Mutating a nanobody against cobaltochelatase

The target is a cobaltochelatase from Cyanobacteriota, possibly a single domain of it. Its site combines helical surfaces, bearing acidic and hydrophobic side chains, with loops near the N-terminus.

Target sequence: MHRIPATPGGWNPDTEGVIFIEQNPAPIIFITSADTDIQTTAACLEKLPEDFPSMRVVNLLQLQQELTIDTYAEEVLSHAKVIILRLLGGRSYWSYGLEVCKDTVSQTNASLFILPGDDRPDAELFSQSNMSISQVNLLWRYLTEGGVENFANGFKFIANTCLNTNYSYQLPLEIPRLGIYSCFN

Starting nanobody: DVQLQESGGGSVQAGGSLTLSCTASGLTSRYYVTGWYRQAPGKERELIATITSFGFAKYKDSVQGRFIITRDNTGDNTKSTVTLQMNRLKPEDTAVYYCNTIEARTGEETWGQGTRVTVSS

Here is the predicted structure of the unmutated complex.
Amino acid sequence: MHRIPATPGGWNPDTEGVIFIEQNPAPIIFITSADTDIQTTAACLEKLPEDFPSMRVVNLLQLQQELTIDTYAEEVLSHAKVIILRLLGGRSYWSYGLEVCKDTVSQTNASLFILPGDDRPDAELFSQSNMSISQVNLLWRYLTEGGVENFANGFKFIANTCLNTNYSYQLPLEIPRLGIYSCFN
Amino acid sequence: DVQLQESGGGSVQAGGSLTLSCTASGLTSRYYVTGWYRQAPGKERELIATITSFGFAKYKDSVQGRFIITRDNTGDNTKSTVTLQMNRLKPEDTAVYYCNTIEARTGEETWGQGTRVTVSS
């Protein structure tokens, strides 16, 4: 059993010492509050090549407590080459965790994608990524359009762009009412 | 090893203010949480405020709005000073105040020796 130490506002001062989220490091870490993202990521494993880089998906709600995200950063994020954040409610929703992720990649030079969790573009979140606007927007398009095929192609895009792989992938399936039609790199 | 040195306790009349300091040295983790606890006579130690390495602060309801925890982010990574400004003190704030630091990499807790705060009515 893992207990996450509490902070004020939901905290438990009586900790048993360090409480870790048990997750082995991987080159690609996807942090999201959406259960559908987690389910779709798991399902897309069948579409990914056998030699695809390892991935970990974690529910953002498990990282709300500051000591928990601090520990996760030192044990897991510090080994990542790509960190993907999908934030519902924008920057203010997870302001501390966002700062920890930005600090981590400043130390490791990992790629950081910061995406809104809804279907509205958010230039402020895009700009806090350390990748080009076109790259961040393209990943956001894959995840927002959704579905196993779009997720699988999005992860192949990530691996090619950030991890020097050479997978074939298709452009996102676009829905006419979405506000962005991206040119691809 | 992490070493904690607390200071700033003492006696004050109700309505007064005091400032506590906790200086940590020997930190090895990049991230750590510093907390202030207090223990009144006959009561259990309670956590009243925390601050993260980036200065994000949280407070127990009983001190919210009266106490302010801050962090000095200057200097090297091996030293840190955390300050607890206590305003509008009440007799029920009388306690021994302890600082505590938890390093994220190891989960190791370090406690200060405590500093006594007495608030007379």

Every structure here, and every gain, loss or tie, is computed rather than measured. Numbering runs sequentially along each chain, without an antibody scheme. Each variant is made from, and compared with, the baseline, meaning the best design so far.

1. Q: The binder's CDR2 Phe54 rests against target Tyr96, Glu99, Val100 and Asp103. True or false: p.Phe54Gly changes predicted binding very little. A: False; it deteriorates sharply, and no reliable complex emerges. Glycine probably leaves this helical patch without hydrophobic cover.

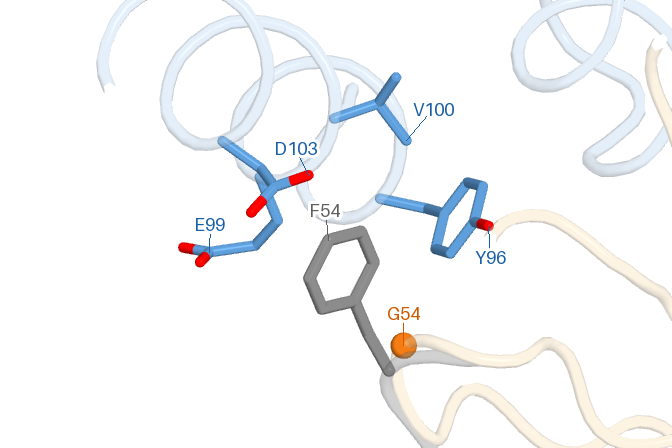
p.Phe54Gly overlaid on the baseline pose near target Tyr96, Glu99, Val100 and Asp103, with the old side chain gray, the new orange and target residues blue. Each close-up shows one of several predicted models, with close polar atoms joined by dashes; the description keeps to bonds found in a majority of the models.

2. Q: In CDR1, Tyr31 contacts target Asp70, Ala73, Glu74, Val100 and Asp103, hydrogen-bonding to Asp103, Thr104 and, through backbone, Glu74. Does p.Tyr31His improve predicted binding, or is it a liability? A: It's a liability, and the pose becomes uncertain. Histidine may be too short to bridge the helices as tyrosine does.

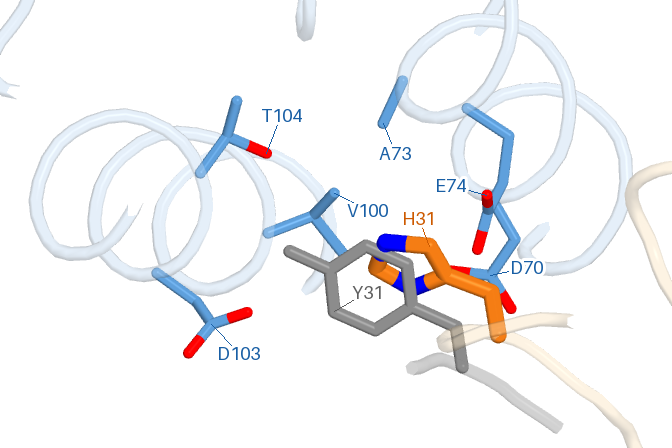
p.Tyr31His among target Asp70, Ala73, Glu74, Val100, Asp103 and Thr104.

3. Q: CDR1's Arg30 forms a salt bridge with target Asp103, touches target Gln107 and makes a backbone hydrogen bond to Glu74. Tell me whether p.Arg30Lys gains or loses predicted affinity. A: It loses affinity and cannot be placed with confidence. The charge is preserved, so arginine's reach or broad guanidinium group likely matters.

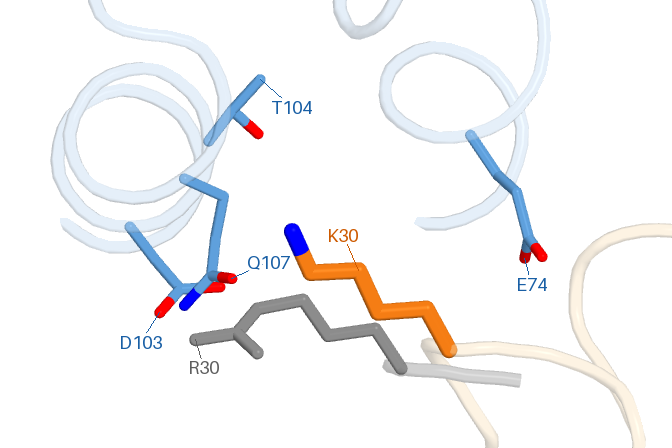
p.Arg30Lys beside target Glu74, Asp103, Thr104 and Gln107.

4. Q: CDR3's Arg105 lies against target Glu74 in a salt bridge. Does p.Arg105Phe undermine the baseline's modelled binding? A: Yes, severely, leaving no trustworthy pose. A rigid, nonpolar ring may be hard to accommodate beside this acidic surface.

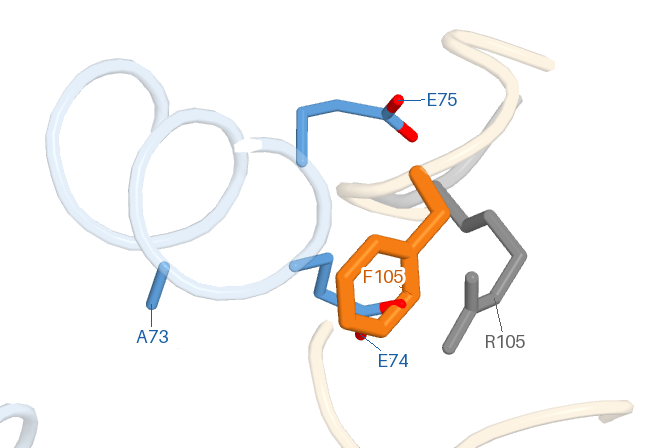
p.Arg105Phe overlaid on the baseline pose near target Ala73, Glu74 and Glu75.

5. Q: CDR2's Lys58 forms a salt bridge with target Glu66. Could I trouble you to assess whether p.Lys58Val makes a better or worse predicted binder? A: A much worse one, with its placement unresolved. Short, uncharged valine cannot pair with the glutamate, which plausibly explains the loss.

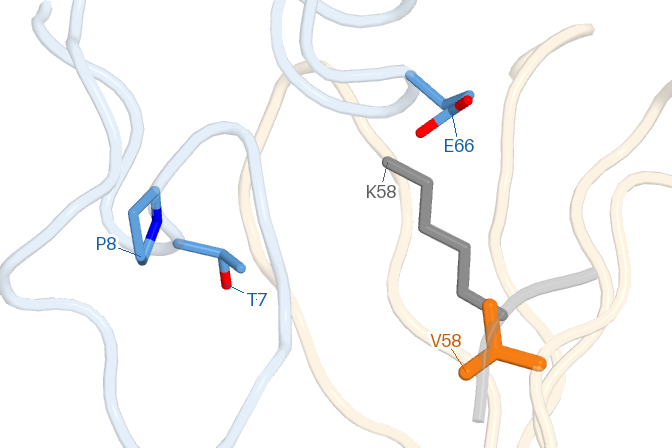
p.Lys58Val near target Thr7, Pro8 and Glu66.

6. Q: The binder's Gly107, in CDR3, has no consistent target contact. True or false: p.Gly107Leu changes predicted binding very little. A: False; binding improves. Leucine reaches target Phe20 and Leu67, apparently covering hydrophobic surface that glycine leaves unused. This variant becomes the baseline.

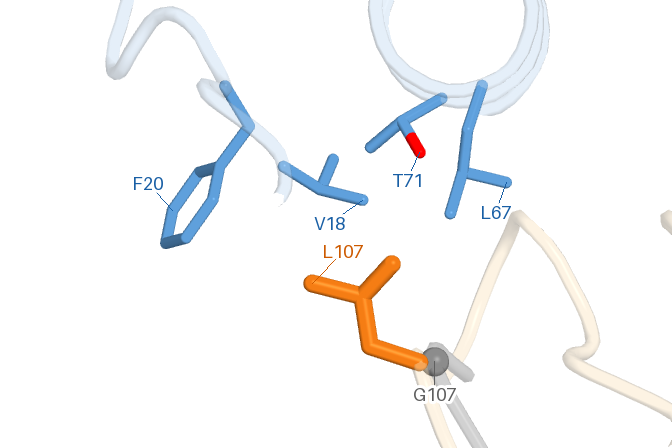
p.Gly107Leu with target Val18, Phe20, Leu67 and Thr71.

7. Q: In this baseline, binder Arg105 leans on target Glu74. Does p.Arg105Gly improve predicted binding, or is it a liability? A: Neither; it's neutral and is not kept. Glycine only grazes target Glu74 and Glu75. Arginine seems dispensable here, suggesting that phenylalanine's trouble comes from the added ring more than the lost charge.

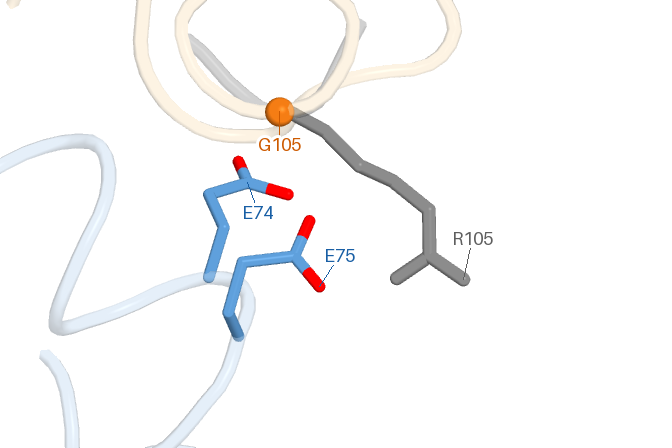
p.Arg105Gly near target Glu74 and Glu75, with the old binder overlaid on the new pose.

8. Q: CDR2's Gly55 makes no lasting contact with the target. Tell me whether p.Gly55Asp gains or loses predicted affinity. A: It gains affinity and becomes the baseline. Aspartate makes no lasting contact either, although binder Ser53 now meets target Tyr96. An effect on loop shape is possible, but the contacts leave the cause unclear.

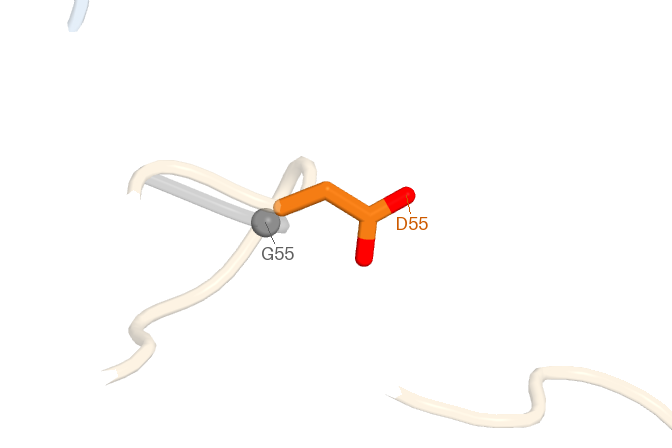
p.Gly55Asp, with the old binder overlaid on the new pose and no target residue close enough to draw.

9. Q: Binder Arg105 still rests on target Glu74. Does p.Arg105Gly undermine this newer baseline's modelled binding? A: No, it keeps pace, but is not adopted. The pose shifts, and Gly105 takes over binder Ala104's backbone hydrogen bond to target Thr71. Binder Val33 and Phe56 pick up target Leu67 and Glu99 respectively, while binder Tyr31 and Lys58 lose target Ala73 and Trp11. These exchanges may roughly cancel.

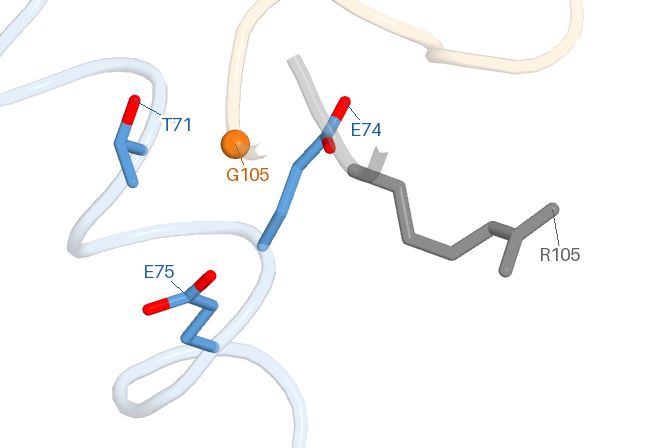
p.Arg105Gly beside target Thr71, Glu74 and Glu75.

10. Q: CDR1's Val33 currently touches target Pro8 and Gly9. Would you assess whether p.Val33Ile makes a better or worse predicted binder? A: A better one, and the new baseline. Isoleucine sits against target Leu67 instead, where its extra carbon probably improves hydrophobic packing. Binder Phe56 also gains target Glu99, while binder Lys58 loses target Trp11.

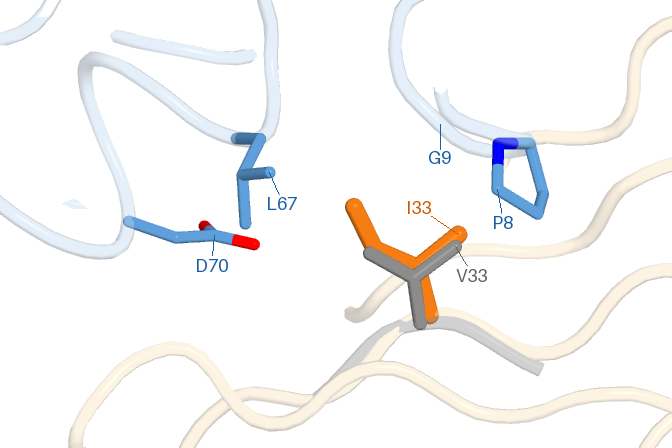
p.Val33Ile with target Pro8, Gly9, Leu67 and Asp70.

11. Q: Binder Phe54 still covers target Tyr96, Glu99, Val100 and Asp103. True or false: p.Phe54Leu changes predicted binding very little. A: False; binding improves, and leucine is carried forward. It touches the same residues, so contacts alone do not explain the gain. Taken with the glycine variant, this suggests the patch needs hydrophobic bulk but no aromatic ring.

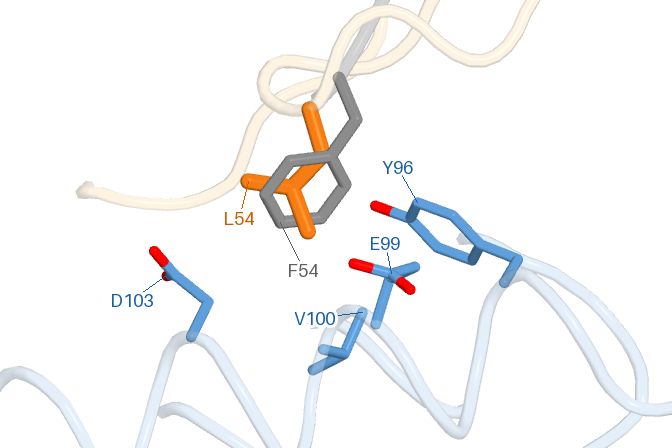
p.Phe54Leu against target Tyr96, Glu99, Val100 and Asp103.

12. Q: Binder Tyr31 retains its packing between the target's helices and its hydrogen bonds to target Glu74, Asp103 and Thr104. Does p.Tyr31Met improve predicted binding, or is it a liability? A: It's a major liability, yielding no dependable complex. Methionine, like histidine, lacks the hydroxyl-tipped ring that probably lets tyrosine pack and hydrogen-bond at once.

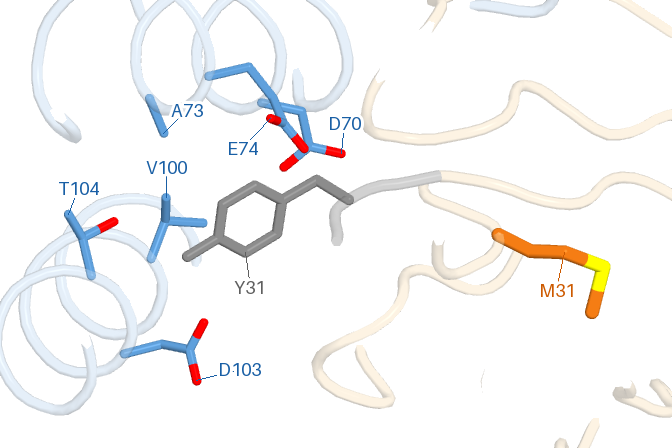
p.Tyr31Met overlaid on the baseline pose among target Asp70, Ala73, Glu74, Val100, Asp103 and Thr104.

13. Q: In this baseline, binder Lys58 contacts target Trp11 and forms a salt bridge with Glu66. Tell me whether p.Lys58Tyr gains or loses predicted affinity. A: It loses affinity. Tyrosine merely brushes target Pro13 and Asp14, though binder Ile33 gains target Trp11. As with valine, the missing charge pair is the likely cost.

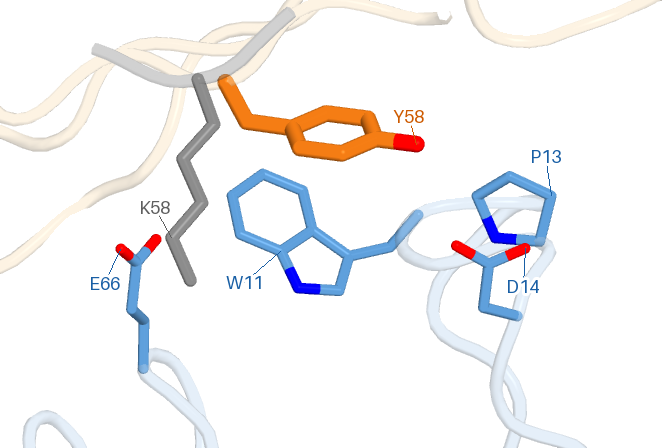
p.Lys58Tyr near target Trp11, Pro13, Asp14 and Glu66.

14. Q: The binder's Glu103, in CDR3, has no persistent target contact. Does p.Glu103Leu undermine the baseline's modelled binding? A: No, it keeps pace, and the baseline stands. Binder Ser29 gains a hydrogen bond to target Glu74, but leucine finds no steady partner, which probably explains the indifference.

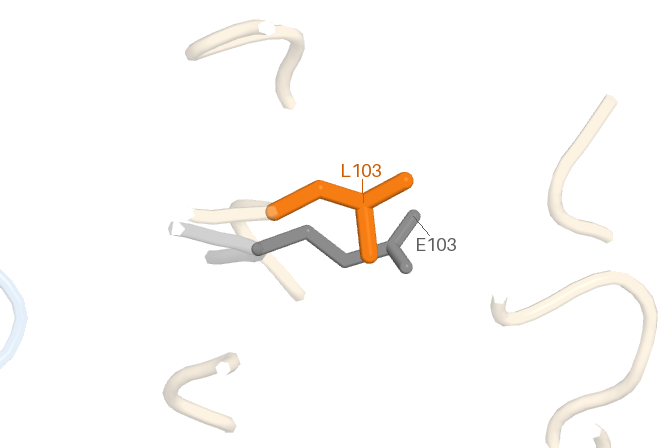
p.Glu103Leu, with no target residue close enough to draw.

15. Q: CDR2's Thr52 nestles against target Glu66 and Tyr96. Could you assess whether p.Thr52Lys makes a better or worse predicted binder? A: A much worse one. Lysine keeps both contacts and forms salt bridges with target Asp14 and Glu66, but the pose moves. Binder Leu47 gains target Asn12, while binder Ile33 and Lys58 lose packing against target Glu66, and binder Ile102 loses target Leu67. The long side chain seems to dislodge more than its charge repays.

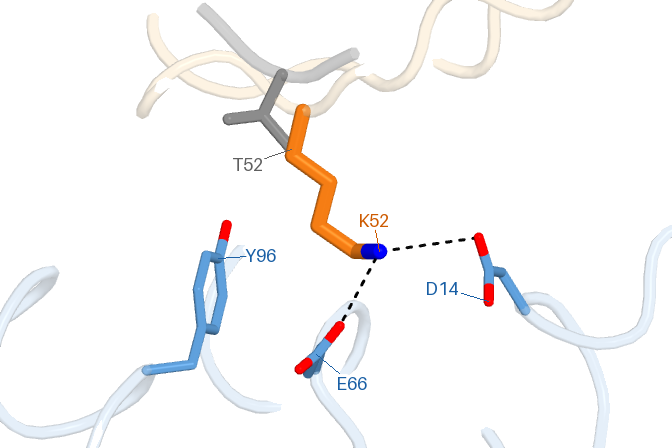
p.Thr52Lys with target Asp14, Glu66 and Tyr96.

The best design is p.Val33Ile+p.Phe54Leu+p.Gly55Asp+p.Gly107Leu. It is predicted to bind far better than the starting nanobody, with a confidently modelled interface.

Final sequence: DVQLQESGGGSVQAGGSLTLSCTASGLTSRYYITGWYRQAPGKERELIATITSLDFAKYKDSVQGRFIITRDNTGDNTKSTVTLQMNRLKPEDTAVYYCNTIEARTLEETWGQGTRVTVSS

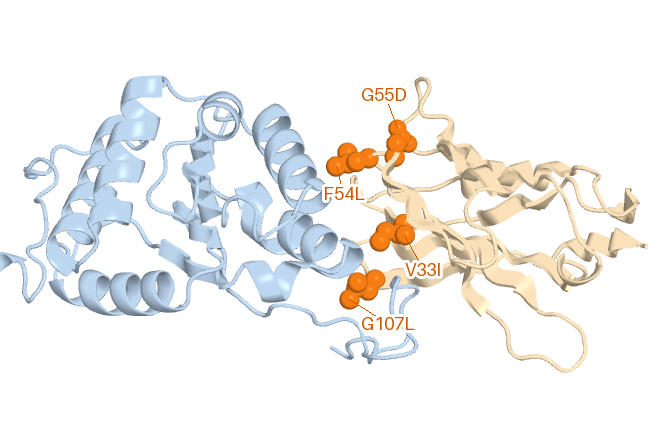
The final complex, with the target pale blue, the binder pale orange and side chains differing from the start as orange spheres.

For this target, the predictions favor keeping the binder's polar anchors: Tyr31 between the helices, Arg30 against target Asp103, and Lys58 against target Glu66. They also favor aliphatic packing, with Leu54 on target Tyr96 and Val100, Ile33 on target Leu67, and Leu107 on target Phe20 and Leu67. Aspartate is preferred to glycine at binder position 55, for unclear reasons, while position 103 tolerates leucine and position 105 tolerates glycine.

The predictions argue against replacing the anchors, even with similar residues, stripping the side chain from position 54, or putting phenylalanine at 105. At position 52 they favor compact threonine over lysine: even on this acidic site, extra salt bridges may not pay for disturbing the surrounding fit.